# Substitutions in a minibinder against FolD

The target was the bifunctional protein FolD from Pseudomonadota.

Target sequence: MLALIAELNADDSVNGILLQLPLPSHMEEARALQAIDPGKDVDGFHSENVGGLSQGRSVLTPCTPSGCMHLLEETCGDLSGKHAVVIGRSNIVGKPMAALLLQAHCSVTVVHSRSTDAKALCQLADIVVAAVGRPRIIDASWLKPGAVVIDVGINRIEDQGRSRLVGDVDFDSALSVASAITPVPGGVGPMTIAFLMKNTVTAARQQALAQRSQSEAVCLSTY

Starting binder: GRLSAAERRALEDRLMRAFEALIELENERLELTPESLDRIARRLARIRDEIFDARERLGIPGAGVDFRRRSFRTAMEIIERARRELREIRRQ

Modelled complex:
């Protein structure tokens, strides 16, 4: 794994590198993620990009949260002053989602399995982002009327002997209460793909600029 | 509507296969180059068309479809701009 990452970092025809998570248990995910060149880290998980997001710097940001933000802005317009609840605190969705919502001037509440009264907190929200990984756990009783719901989860269930794909939100229940809700599949997913391409273009542009700077300076690489 | 039970089942199977293909595309990992981005964009467009054709033939109500249409439309606009911009960067 690490040798392949080093080859891809050095390959000028490769503009972006992703890791399929989770990695096998004998591999350290943090070490592999940190091995990716931050300029090719199109998932935005390298500590340089995470830190940059935290500081409000222009960095590669995770694709799924970025796609969710675009849908929210398209649906709601200016997000300033809205209360957003993020259900889940993972490094891949929950945390970056909270950071992006804060940058958009939302009041942000993060809830999770250790929260007291998560449902009551969610009932206060104008915006709900569900990123739990549990099928249909969020229903209408979690939502105030008119809430905008972004369902990031994708879960496989068996329904009448057939496999089905559902979100973390009970879509049919929430539909009567929410003013807008993303379906699963086909809500957040297309946006994740789109922002992967957008992050790849951003990476390619910055790599082209860096190559011009390096051609004017001594190379400091050990290899 | 006028669909036989067998026809309805076949359309439901097509819809599920299209959803599975979308999940596979969302999770495709390893290398991203201009060539792979073109391949991903073409696959996403085919998946979109399969989903909407199957749902229309099944008569599935449009409430979720309207927001699904927005997500695919916006995603495809972003992808097309990204592909054009990446090709321009490569030409420079």
């Amino acid at each position: 794994m690490l040798a392949l990452i080093a080859e891809l970092n050095a390959d000028d025809s490769v503009n972006g590198i992703l890791l399929q998570l989770p990695l096998p248990s004998h591999m350290e995910e943090a070490r592999a993620l940190q091995a990716i060149d931050p300029g090719k880290d199109v998932d935005g998980f390298h500590s340089e990009n995470v830190g940059g997001l935290s500081q409000g710097r222009s960095v590669l940001t995770p694709c799924t949260p970025s796609g969710c933000m675009h849908l929210l802005e398209e649906t709601c317009g200016d997000l300033s002053g809205k209360h957003a609840v993020v259900i889940g605190r993972s490094n891949i969705v929950g945390k970056p989602m909270a950071a992006l919502l804060l940058q958009a001037h939302c009041s942000v509440t993060v809830v999770h399995s250790r929260s007291t009264d998560a449902k009551a907190l969610c009932q206060l929200a104008d915006i709900v982002v569900a990123a739990v990984g549990r099928p249909r756990i969020i229903d209408a009783s979690w939502l105030k009327p008119g809430a905008v719901v972004i369902d990031v989860g994708i879960n496989r269930i068996e329904d009448q002997g057939r496999s089905r794909l559902v979100g973390d939100v009970d879509f049919d229940s929430a539909l009567s209460v929410a003013s807008a809700i993303t379906p699963v599949p086909g809500g957040v997913g297309p946006m994740t793909i789109a922002f992967l391409m957008k992050n790849t273009v951003t990476a390619a542009r910055q790599q082209a600029l860096a190559q011009r700077s390096q051609s004017e300076a001594v190379c400091l690489s050990t290899y | 509507g006028r669909l036989s039970a067998a026809e309805r089942r076949a359309l439901e199977d097509r819809l599920m296969r299209a959803f599975e293909a979308l999940i596979e595309l969302e999770n495709e990992r390893l290398e991203l180059t201009p060539e792979s981005l073109d391949r991903i964009a073409r696959r996403l467009a085919r998946i979109r068309d399969e989903i909407f054709d199957a749902r229309e033939r099944l008569g599935i109500p449009g409430a979720g479809v309207d927001f699904r249409r927005r997500s695919f439309r916006t995603a495809m606009e972003i992808i097309e701009r990204a592909r054009r911009e990446l090709r321009e960067i490569r030409r420079q």

Every structure and outcome here was predicted by computer, and none was tested experimentally.

## Helix 3 and its neighbours

Trial 1 put Arg9Asp + Leu37Phe + Ser71Asp + Ala82Phe into the starting binder, our first template. Arg9 lay near the target's like-charged Arg162, Leu37 and Ala82 touched its Met197, and Ser71 hydrogen-bonded to its Gly187 backbone. Compared with the template, the set produced much looser predicted binding. Both phenylalanines reached additional residues, but Asp71 lost the hydrogen bond, and the binder's Arg68 lost one to the target's Pro185 backbone. Those polar contacts may have outweighed the extra packing.

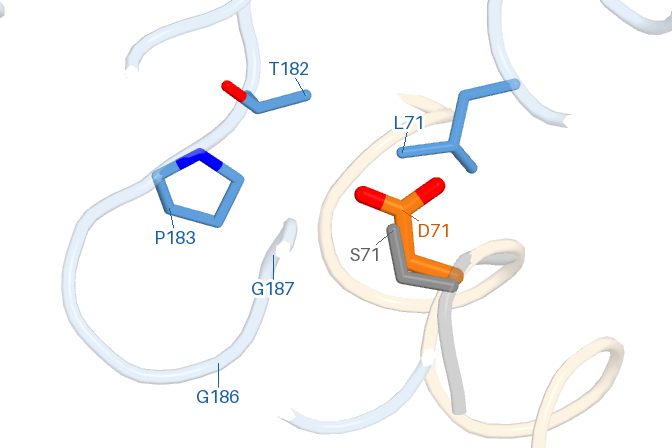
Ser71Asp near the target's Gly186 and Gly187, with the old side chain gray, the new one orange and target residues blue. The close-ups each come from a single predicted structure, whose polar contacts are dashed; the description keeps to bonds found in a majority of the models.

Trial 2 tried Arg9Ile + Arg70Asp + Glu85Tyr + Leu86Ile. Besides the Arg9 contact, this involved Arg70's hydrogen bond to the target's Thr75, Glu85's salt bridge to its Arg205, and Leu86's light touch on its Val201. The prediction: a worse binder. Asp70 lost steady contact, and Tyr85 rested against Arg205 without a charge to pair with it. Weaker polar pairing along helix 3 was a plausible cause.

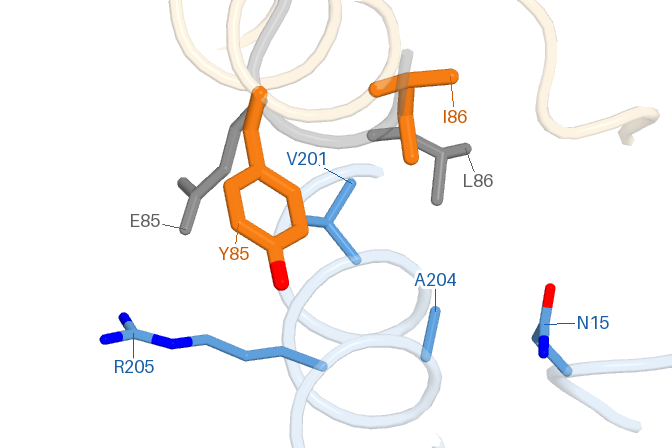
Glu85Tyr + Leu86Ile beside the target's Val201, Ala204 and Arg205.

Trial 3 brought Glu26Gln + Leu30Gln + Ala41Val + Arg68Phe. Glu26 lay against the target's Gly189 and Ile193, Leu30 and Ala41 only grazed the target, and Arg68 bonded to its Pro185 backbone. Carrying these, the binder was predicted to bind like the template. Phe68 still covered the target's Pro183 and Gly186, while Gln30 reached its Met197. So Arg68's hydrogen bond appeared dispensable, at least in this company.

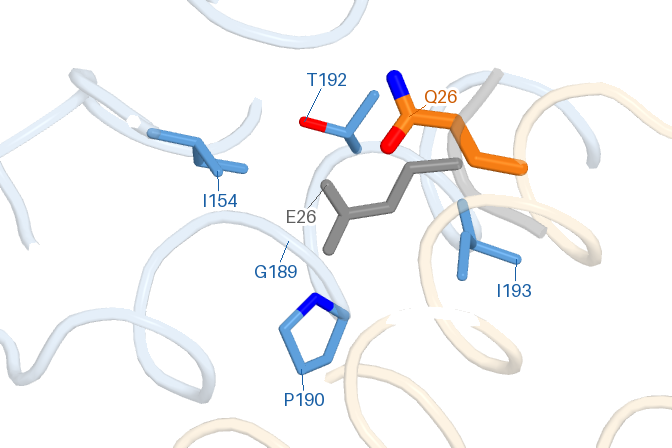
Glu26Gln with the target's Gly189, Pro190 and Ile193.

Trial 4 combined Arg9Leu + Leu32Phe + Arg68His + Ile79Arg. Alongside the now familiar Arg9 and Arg68, Leu32 touched the target's Leu18 and Leu196, and Ile79 its Ala194 and Met197. The combination was predicted to reduce affinity sharply. His68 kept the backbone hydrogen bond and Phe32 spread its contacts, but Arg79 no longer reached Ala194. I would suspect the charge placed on that hydrophobic surface, though it was not tested alone.

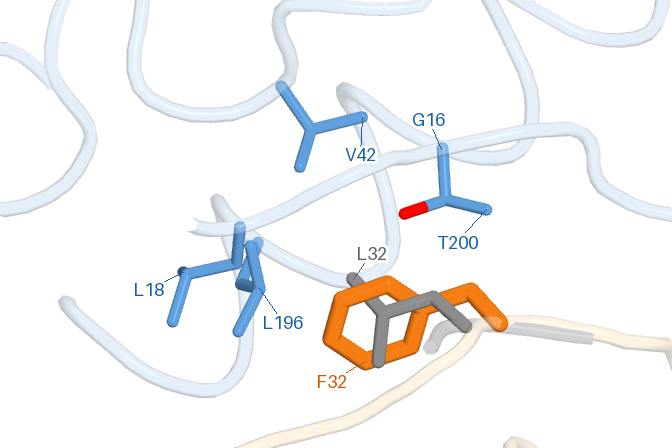
Leu32Phe among the target's Gly16, Leu18, Val42, Leu196 and Thr200.

Trial 5 was Arg9Glu + Ile40Phe + Arg68Ser + Ala75Tyr. Arg9 and Arg68 were joined this time by Ile40, which touched the target's Met197, and Ala75, which sat against its Pro190 and Met191. Engineered into the template, these substitutions greatly loosened modelled binding. Tyr75 stretched toward the target's Ile193 and Met197, the binder shifted, and its Glu20 lost a salt bridge to the target's Arg156. Probably the new rings needed more room than this close fit allowed.

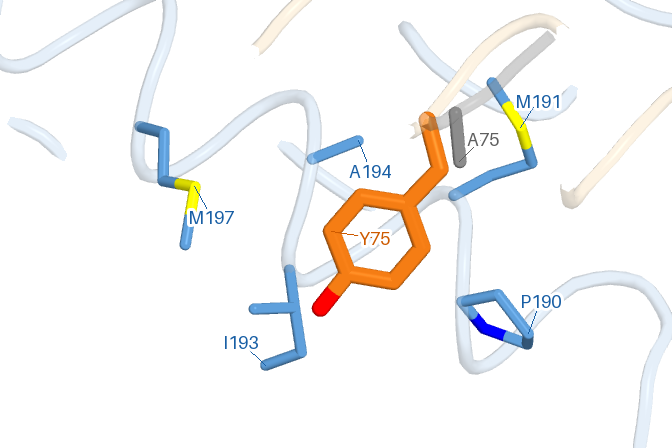
Ala75Tyr beside the target's Pro190, Met191, Ile193, Ala194 and Met197.

Trial 6 introduced Arg9Gln + Leu30Gln + Phe72Tyr + Leu86Asp. Phe72 covered the target's Gly186 and Pro190, Arg9 sat near its Arg162, and both leucines made only glancing contact. Under these changes, predicted binding was essentially unaffected. Tyr72 kept the ring's contacts, and Gln9 hydrogen-bonded to Arg162. Replacing a like charge with a hydrogen bond brought no net gain, perhaps because position 9 was peripheral.

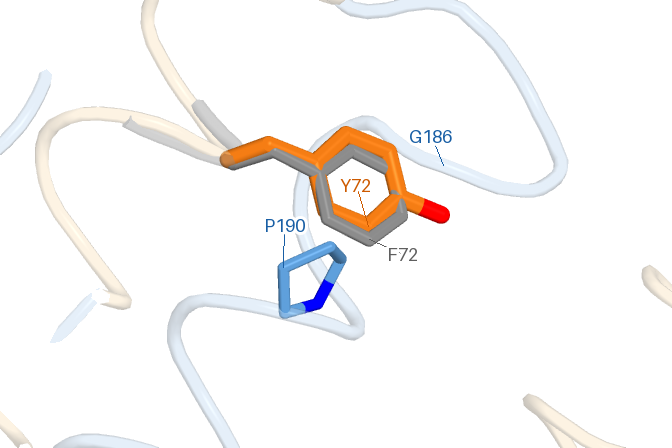
Phe72Tyr with the target's Gly186 and Pro190.

## Helix 1, the loop and helix 2

Trial 7 made Arg9Lys + Ile23Phe + Leu25Arg + Glu31Arg. Ile23 nestled against the target's Ile154 and Leu165, and Leu25 against its Ile193; Arg9 neighboured its Arg162, and Glu31 brushed its Val14. These produced far looser predicted binding than the template. No reliable binding arrangement emerged, leaving no contacts to inspect. Crowding at position 23 or a charge against Ile193 could have been responsible.

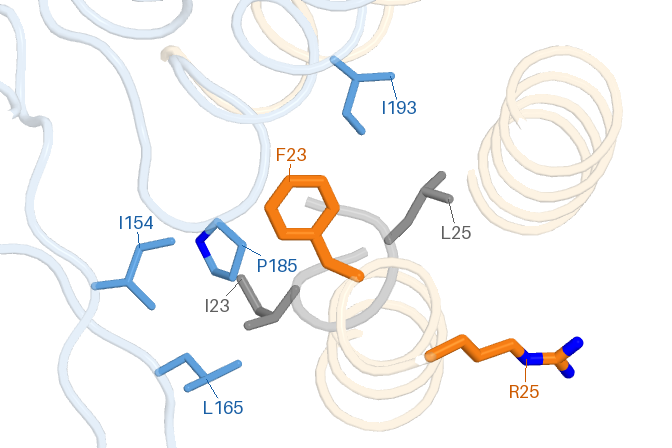
Ile23Phe + Leu25Arg, laid onto the template's pose, near the target's Ile154, Leu165 and Ile193.

Trial 8 paired Leu32Met + Leu44Arg. Leu32, in the loop, touched the target's Leu18 and Leu196, while Leu44, in helix 2, touched its Ile193. The prediction: a much worse binder. Again, the complex could not be modelled with confidence. Methionine is a mild replacement for leucine, so the likelier cause was arginine, whose charge is costly to bury against a hydrocarbon side chain.

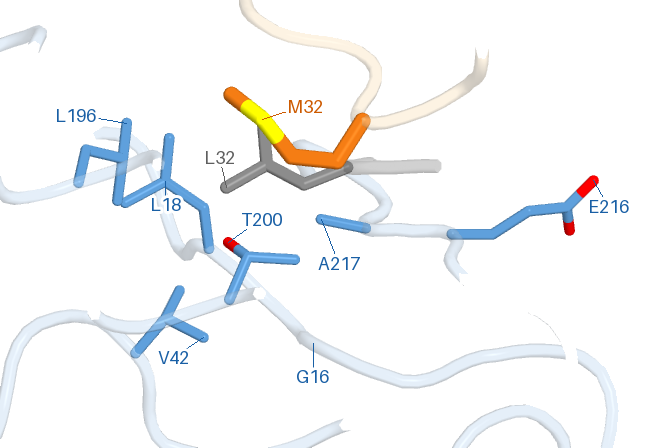
Leu32Met with the target's Gly16, Leu18, Leu196 and Thr200.

Trial 9 turned to Phe19Trp + Phe72Val. Phe19 rested on the target's Pro185, and Phe72 on its Gly186 and Pro190. Carrying the pair, the binder was expected to bind far worse than the template. Trp19 extended to Gly186, Val72 withdrew from it, and the binder's Arg68 lost its backbone hydrogen bond. Enlarging one side chain apparently could not make up for shrinking the other around this proline-rich stretch.

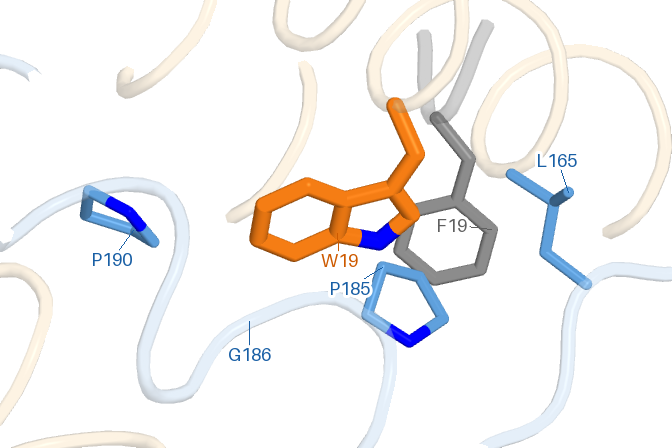
Phe19Trp near the target's Leu165, Pro185 and Gly186.

Trial 10 tested Met16Phe + Glu31Val + Leu32Met + Leu37Ala. Met16 lay along the target's Arg164 and Leu165, Glu31 skimmed its Val14, Leu32 touched its Leu18 and Leu196, and Leu37 its Met197. Together, these were predicted to enhance affinity, and the variant became the template.

Phe16 added the target's Ser163, Val31 settled against its Leu8 and Val14, and Ala37 kept Met197. The backbone of Met32 hydrogen-bonded to the backbone of the target's Asn15 and Gly16, and the binder's Leu30 paired likewise with Leu18. This closer seating of the loop plausibly helped, although no single substitution could take the credit. Methionine's presence here also pointed to Leu44Arg as the problem in trial 8.

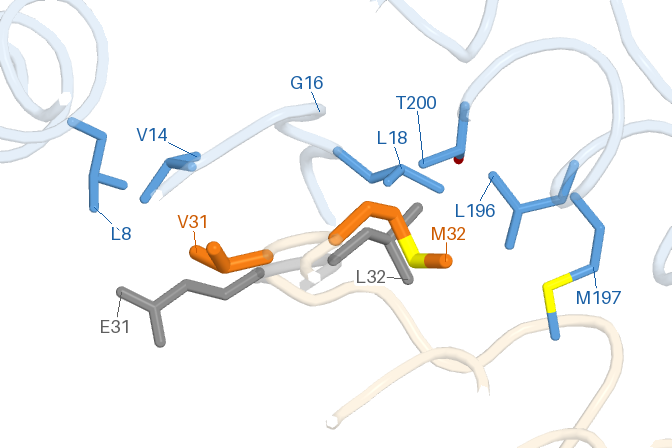
Leu32Met + Glu31Val with the target's Leu8, Val14, Gly16, Leu18 and Leu196.

Trial 11 added Pro34His + Leu44His + Ile78Ala + Leu86Phe to the new template. Pro34 grazed the target's Asn15, Leu44 touched its Ile193, Ile78 its His70, Ala194 and Lys198, and Leu86 its Thr200 and Val201. These substitutions loosened predicted binding greatly. Ala78 hardly reached the target, and His44 set a polar ring against Ile193. Phe86 gained the target's Ala204, but that probably could not repay the loss of central hydrophobic packing.

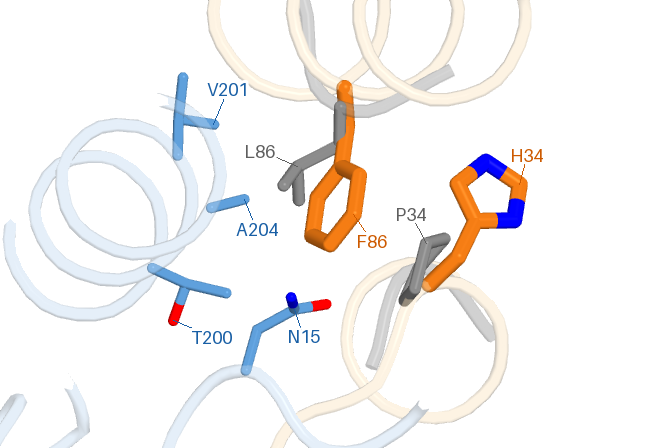
Leu86Phe + Pro34His near the target's Asn15, Thr200, Val201 and Ala204.

Trial 12 was Leu30Gly + Arg55Leu. Leu30 bonded through its backbone to the target's Leu18, and Arg55 had no lasting contact. Under this pair, predicted binding was better, and both were carried forward as the template. Gly30 kept the backbone bond, Leu55 stayed clear of the target, and the binder's Arg68 gained a hydrogen bond to the target's Val184 backbone. Glycine may have eased the loop's geometry, but the contacts did not clearly explain the gain.

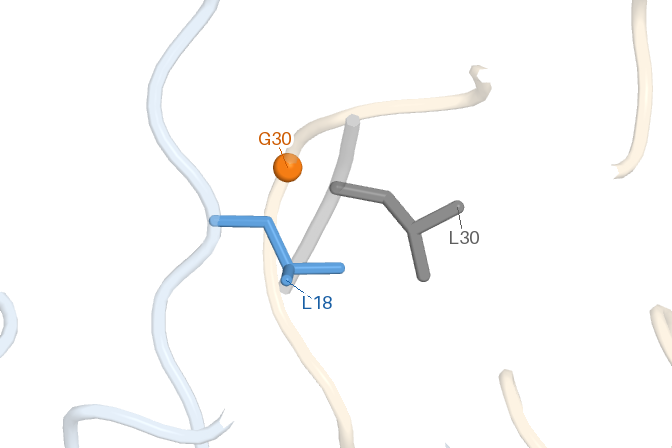
Leu30Gly beside the target's Leu18.

## Around the target's prolines

Trial 13 made Phe19Gly + Phe72Leu, replacing the rings that lay on the target's Pro185 and Pro190. Compared with the template, this produced looser predicted binding. Leu72 still touched Pro190, but Gly19 left Pro185 nearly uncovered, and the binder's Arg68 lost its bond to the target's Val184. Aromatic faces stack well on proline, which may explain the cost; glycine also tends to destabilize a helix.

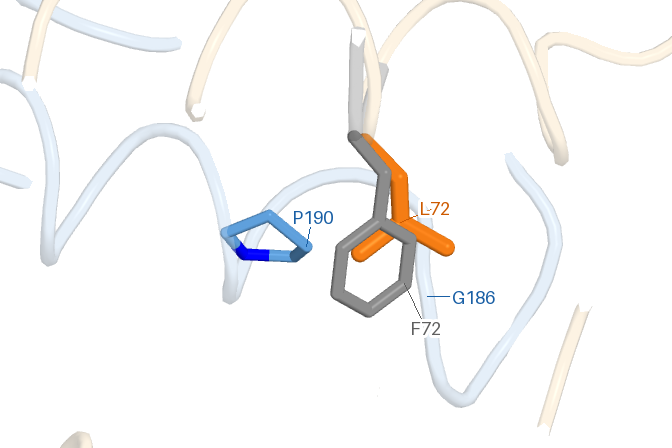
Phe72Leu with the target's Gly186 and Pro190.

Trial 14 tried Glu26Ile + Arg29Tyr. Glu26 touched the target's Gly189 and Ile193, while Arg29 ran along its Leu18, Leu19 and Gln20 and formed a salt bridge with its Asp43. The prediction: no appreciable change in binding, so the template stayed. Tyr29 gave up the salt bridge and Leu18, and Ile26 picked up the target's Thr192. The loss and gain may have cancelled, or neither mattered much.

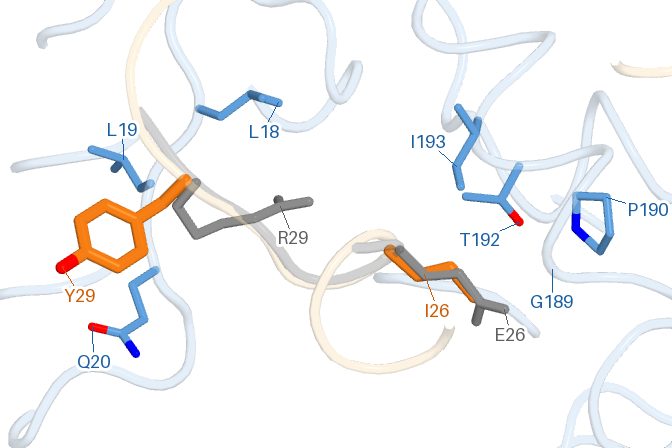
Arg29Tyr + Glu26Ile near the target's Leu18, Gln20, Thr192 and Ile193.

Trial 15 combined Glu28Asn + Phe67Met + Phe72Leu + Glu85Arg. Glu28 brushed the target's Leu18, Phe67 covered its Ile181 and Pro183, Phe72 its Pro190, and Glu85 paired with its Arg205. Carrying these, the binder was predicted to bind worse than the template. Met67 lost Ile181, and Arg85 put a positive charge beside Arg205. Repulsion and thinner packing were both plausible, and position 72 had once more lost its ring.

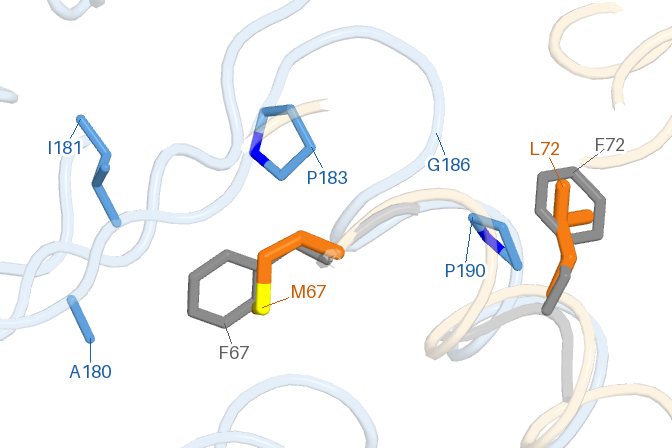
Phe67Met + Phe72Leu with the target's Ile181, Pro183 and Pro190.

## Helix contacts from Arg162 to Arg205 of the target

Trial 16 introduced Ala82Ile + Glu85Val. Ala82 touched the target's Met197, and Glu85 its Val201 and Arg205. The pair was predicted to preserve affinity and was not retained. Ile82 spread onto the target's Lys198 and Val201, while Val85 lost the salt bridge. Either the added packing compensated, or that bridge contributed little, in which case trial 2 owed its result to other changes.

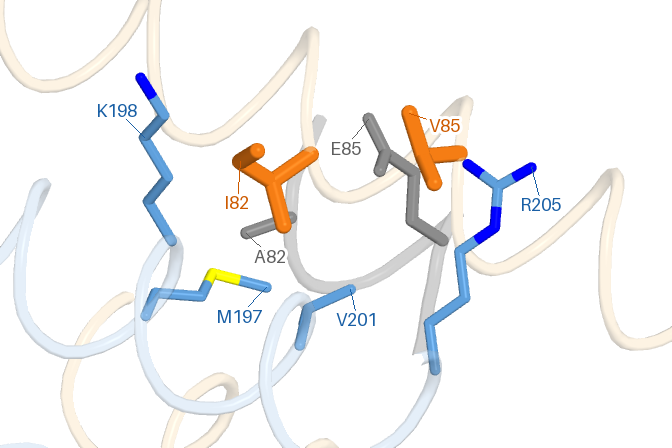
Ala82Ile + Glu85Val beside the target's Met197, Lys198, Val201 and Arg205.

Trial 17 was Glu12Lys + Ile89Val. Glu12 formed a salt bridge with the target's Arg162, and Ile89 touched its Ala204 and Arg205. Engineered into the template, the pair left modelled binding about the same and was not kept. Lys12 lost steady contact, while Val89 retained both partners. Even a charge reversal was tolerated, perhaps because the binder's Asp13 also paired with Arg162.

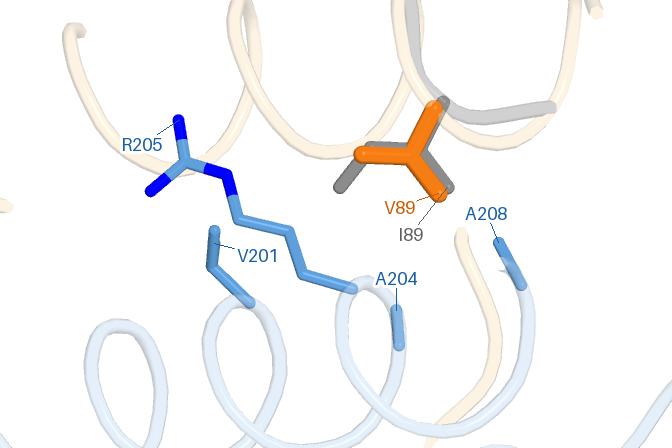
Ile89Val near the target's Val201, Ala204, Arg205 and Ala208.

Trial 18 paired Phe19Tyr + Leu44Arg, at the residues touching the target's Pro185 and Ile193, respectively. Under these substitutions, predicted binding was far worse. No trustworthy placement of the binder was found. As in trial 8, arginine facing Ile193 was the leading suspect, although tyrosine's hydroxyl could not be cleared.

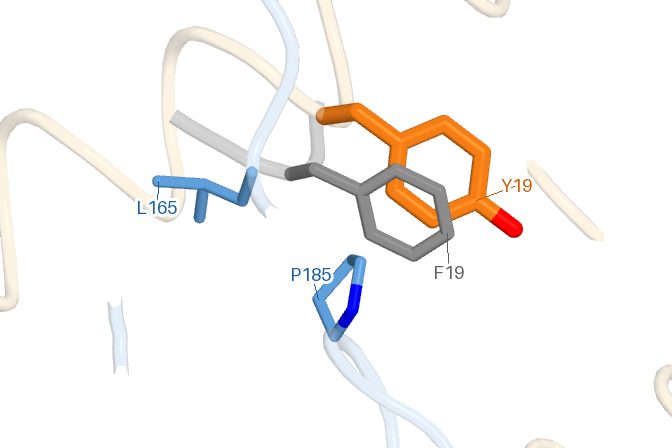
Phe19Tyr beside the target's Leu165 and Pro185.

## What the target wants

The best design came from trial 12 and carried Met16Phe + Leu30Gly + Glu31Val + Leu32Met + Leu37Ala + Arg55Leu. It was predicted to bind far better than the starting binder, with a confidently modelled interface.

Final binder: GRLSAAERRALEDRLFRAFEALIELENERGVMTPESADRIARRLARIRDEIFDALERLGIPGAGVDFRRRSFRTAMEIIERARRELREIRRQ

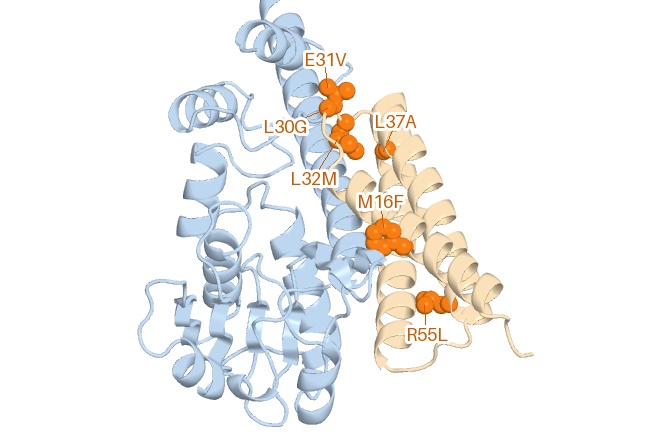
The final complex, with the target pale blue, the binder pale orange and side chains that differ from the start as orange spheres.

Because substitutions came in groups, the lessons remained inferences. The predictions favored aliphatic side chains at binder positions 25, 40, 44, 78 and 79, against the target helix carrying Ile193, Ala194 and Met197, with small alanines at 37 and 75. They favored phenylalanine at 19, 67 and 72 over the target's prolines, with tyrosine tolerated at 72, and Phe16 and Ile23 beside the target's Leu165.

In the binder's loop, they favored Gly30, Val31 and Met32, combining backbone hydrogen bonds to the target's Asn15, Gly16 and Leu18 with hydrophobic packing. The best design also kept Ser71's hydrogen bond to the target's Gly187, whereas individual salt bridges from binder positions 12, 29 and 85 appeared negotiable.

The predictions argued against arginine at binder positions 25, 44 and 79, bulky rings at 23, 40 and 75, and shrinking the side chains at 19, 72 or 78. Above all, they favored keeping charge away from the target's Ile193 and matching each side chain to the space available.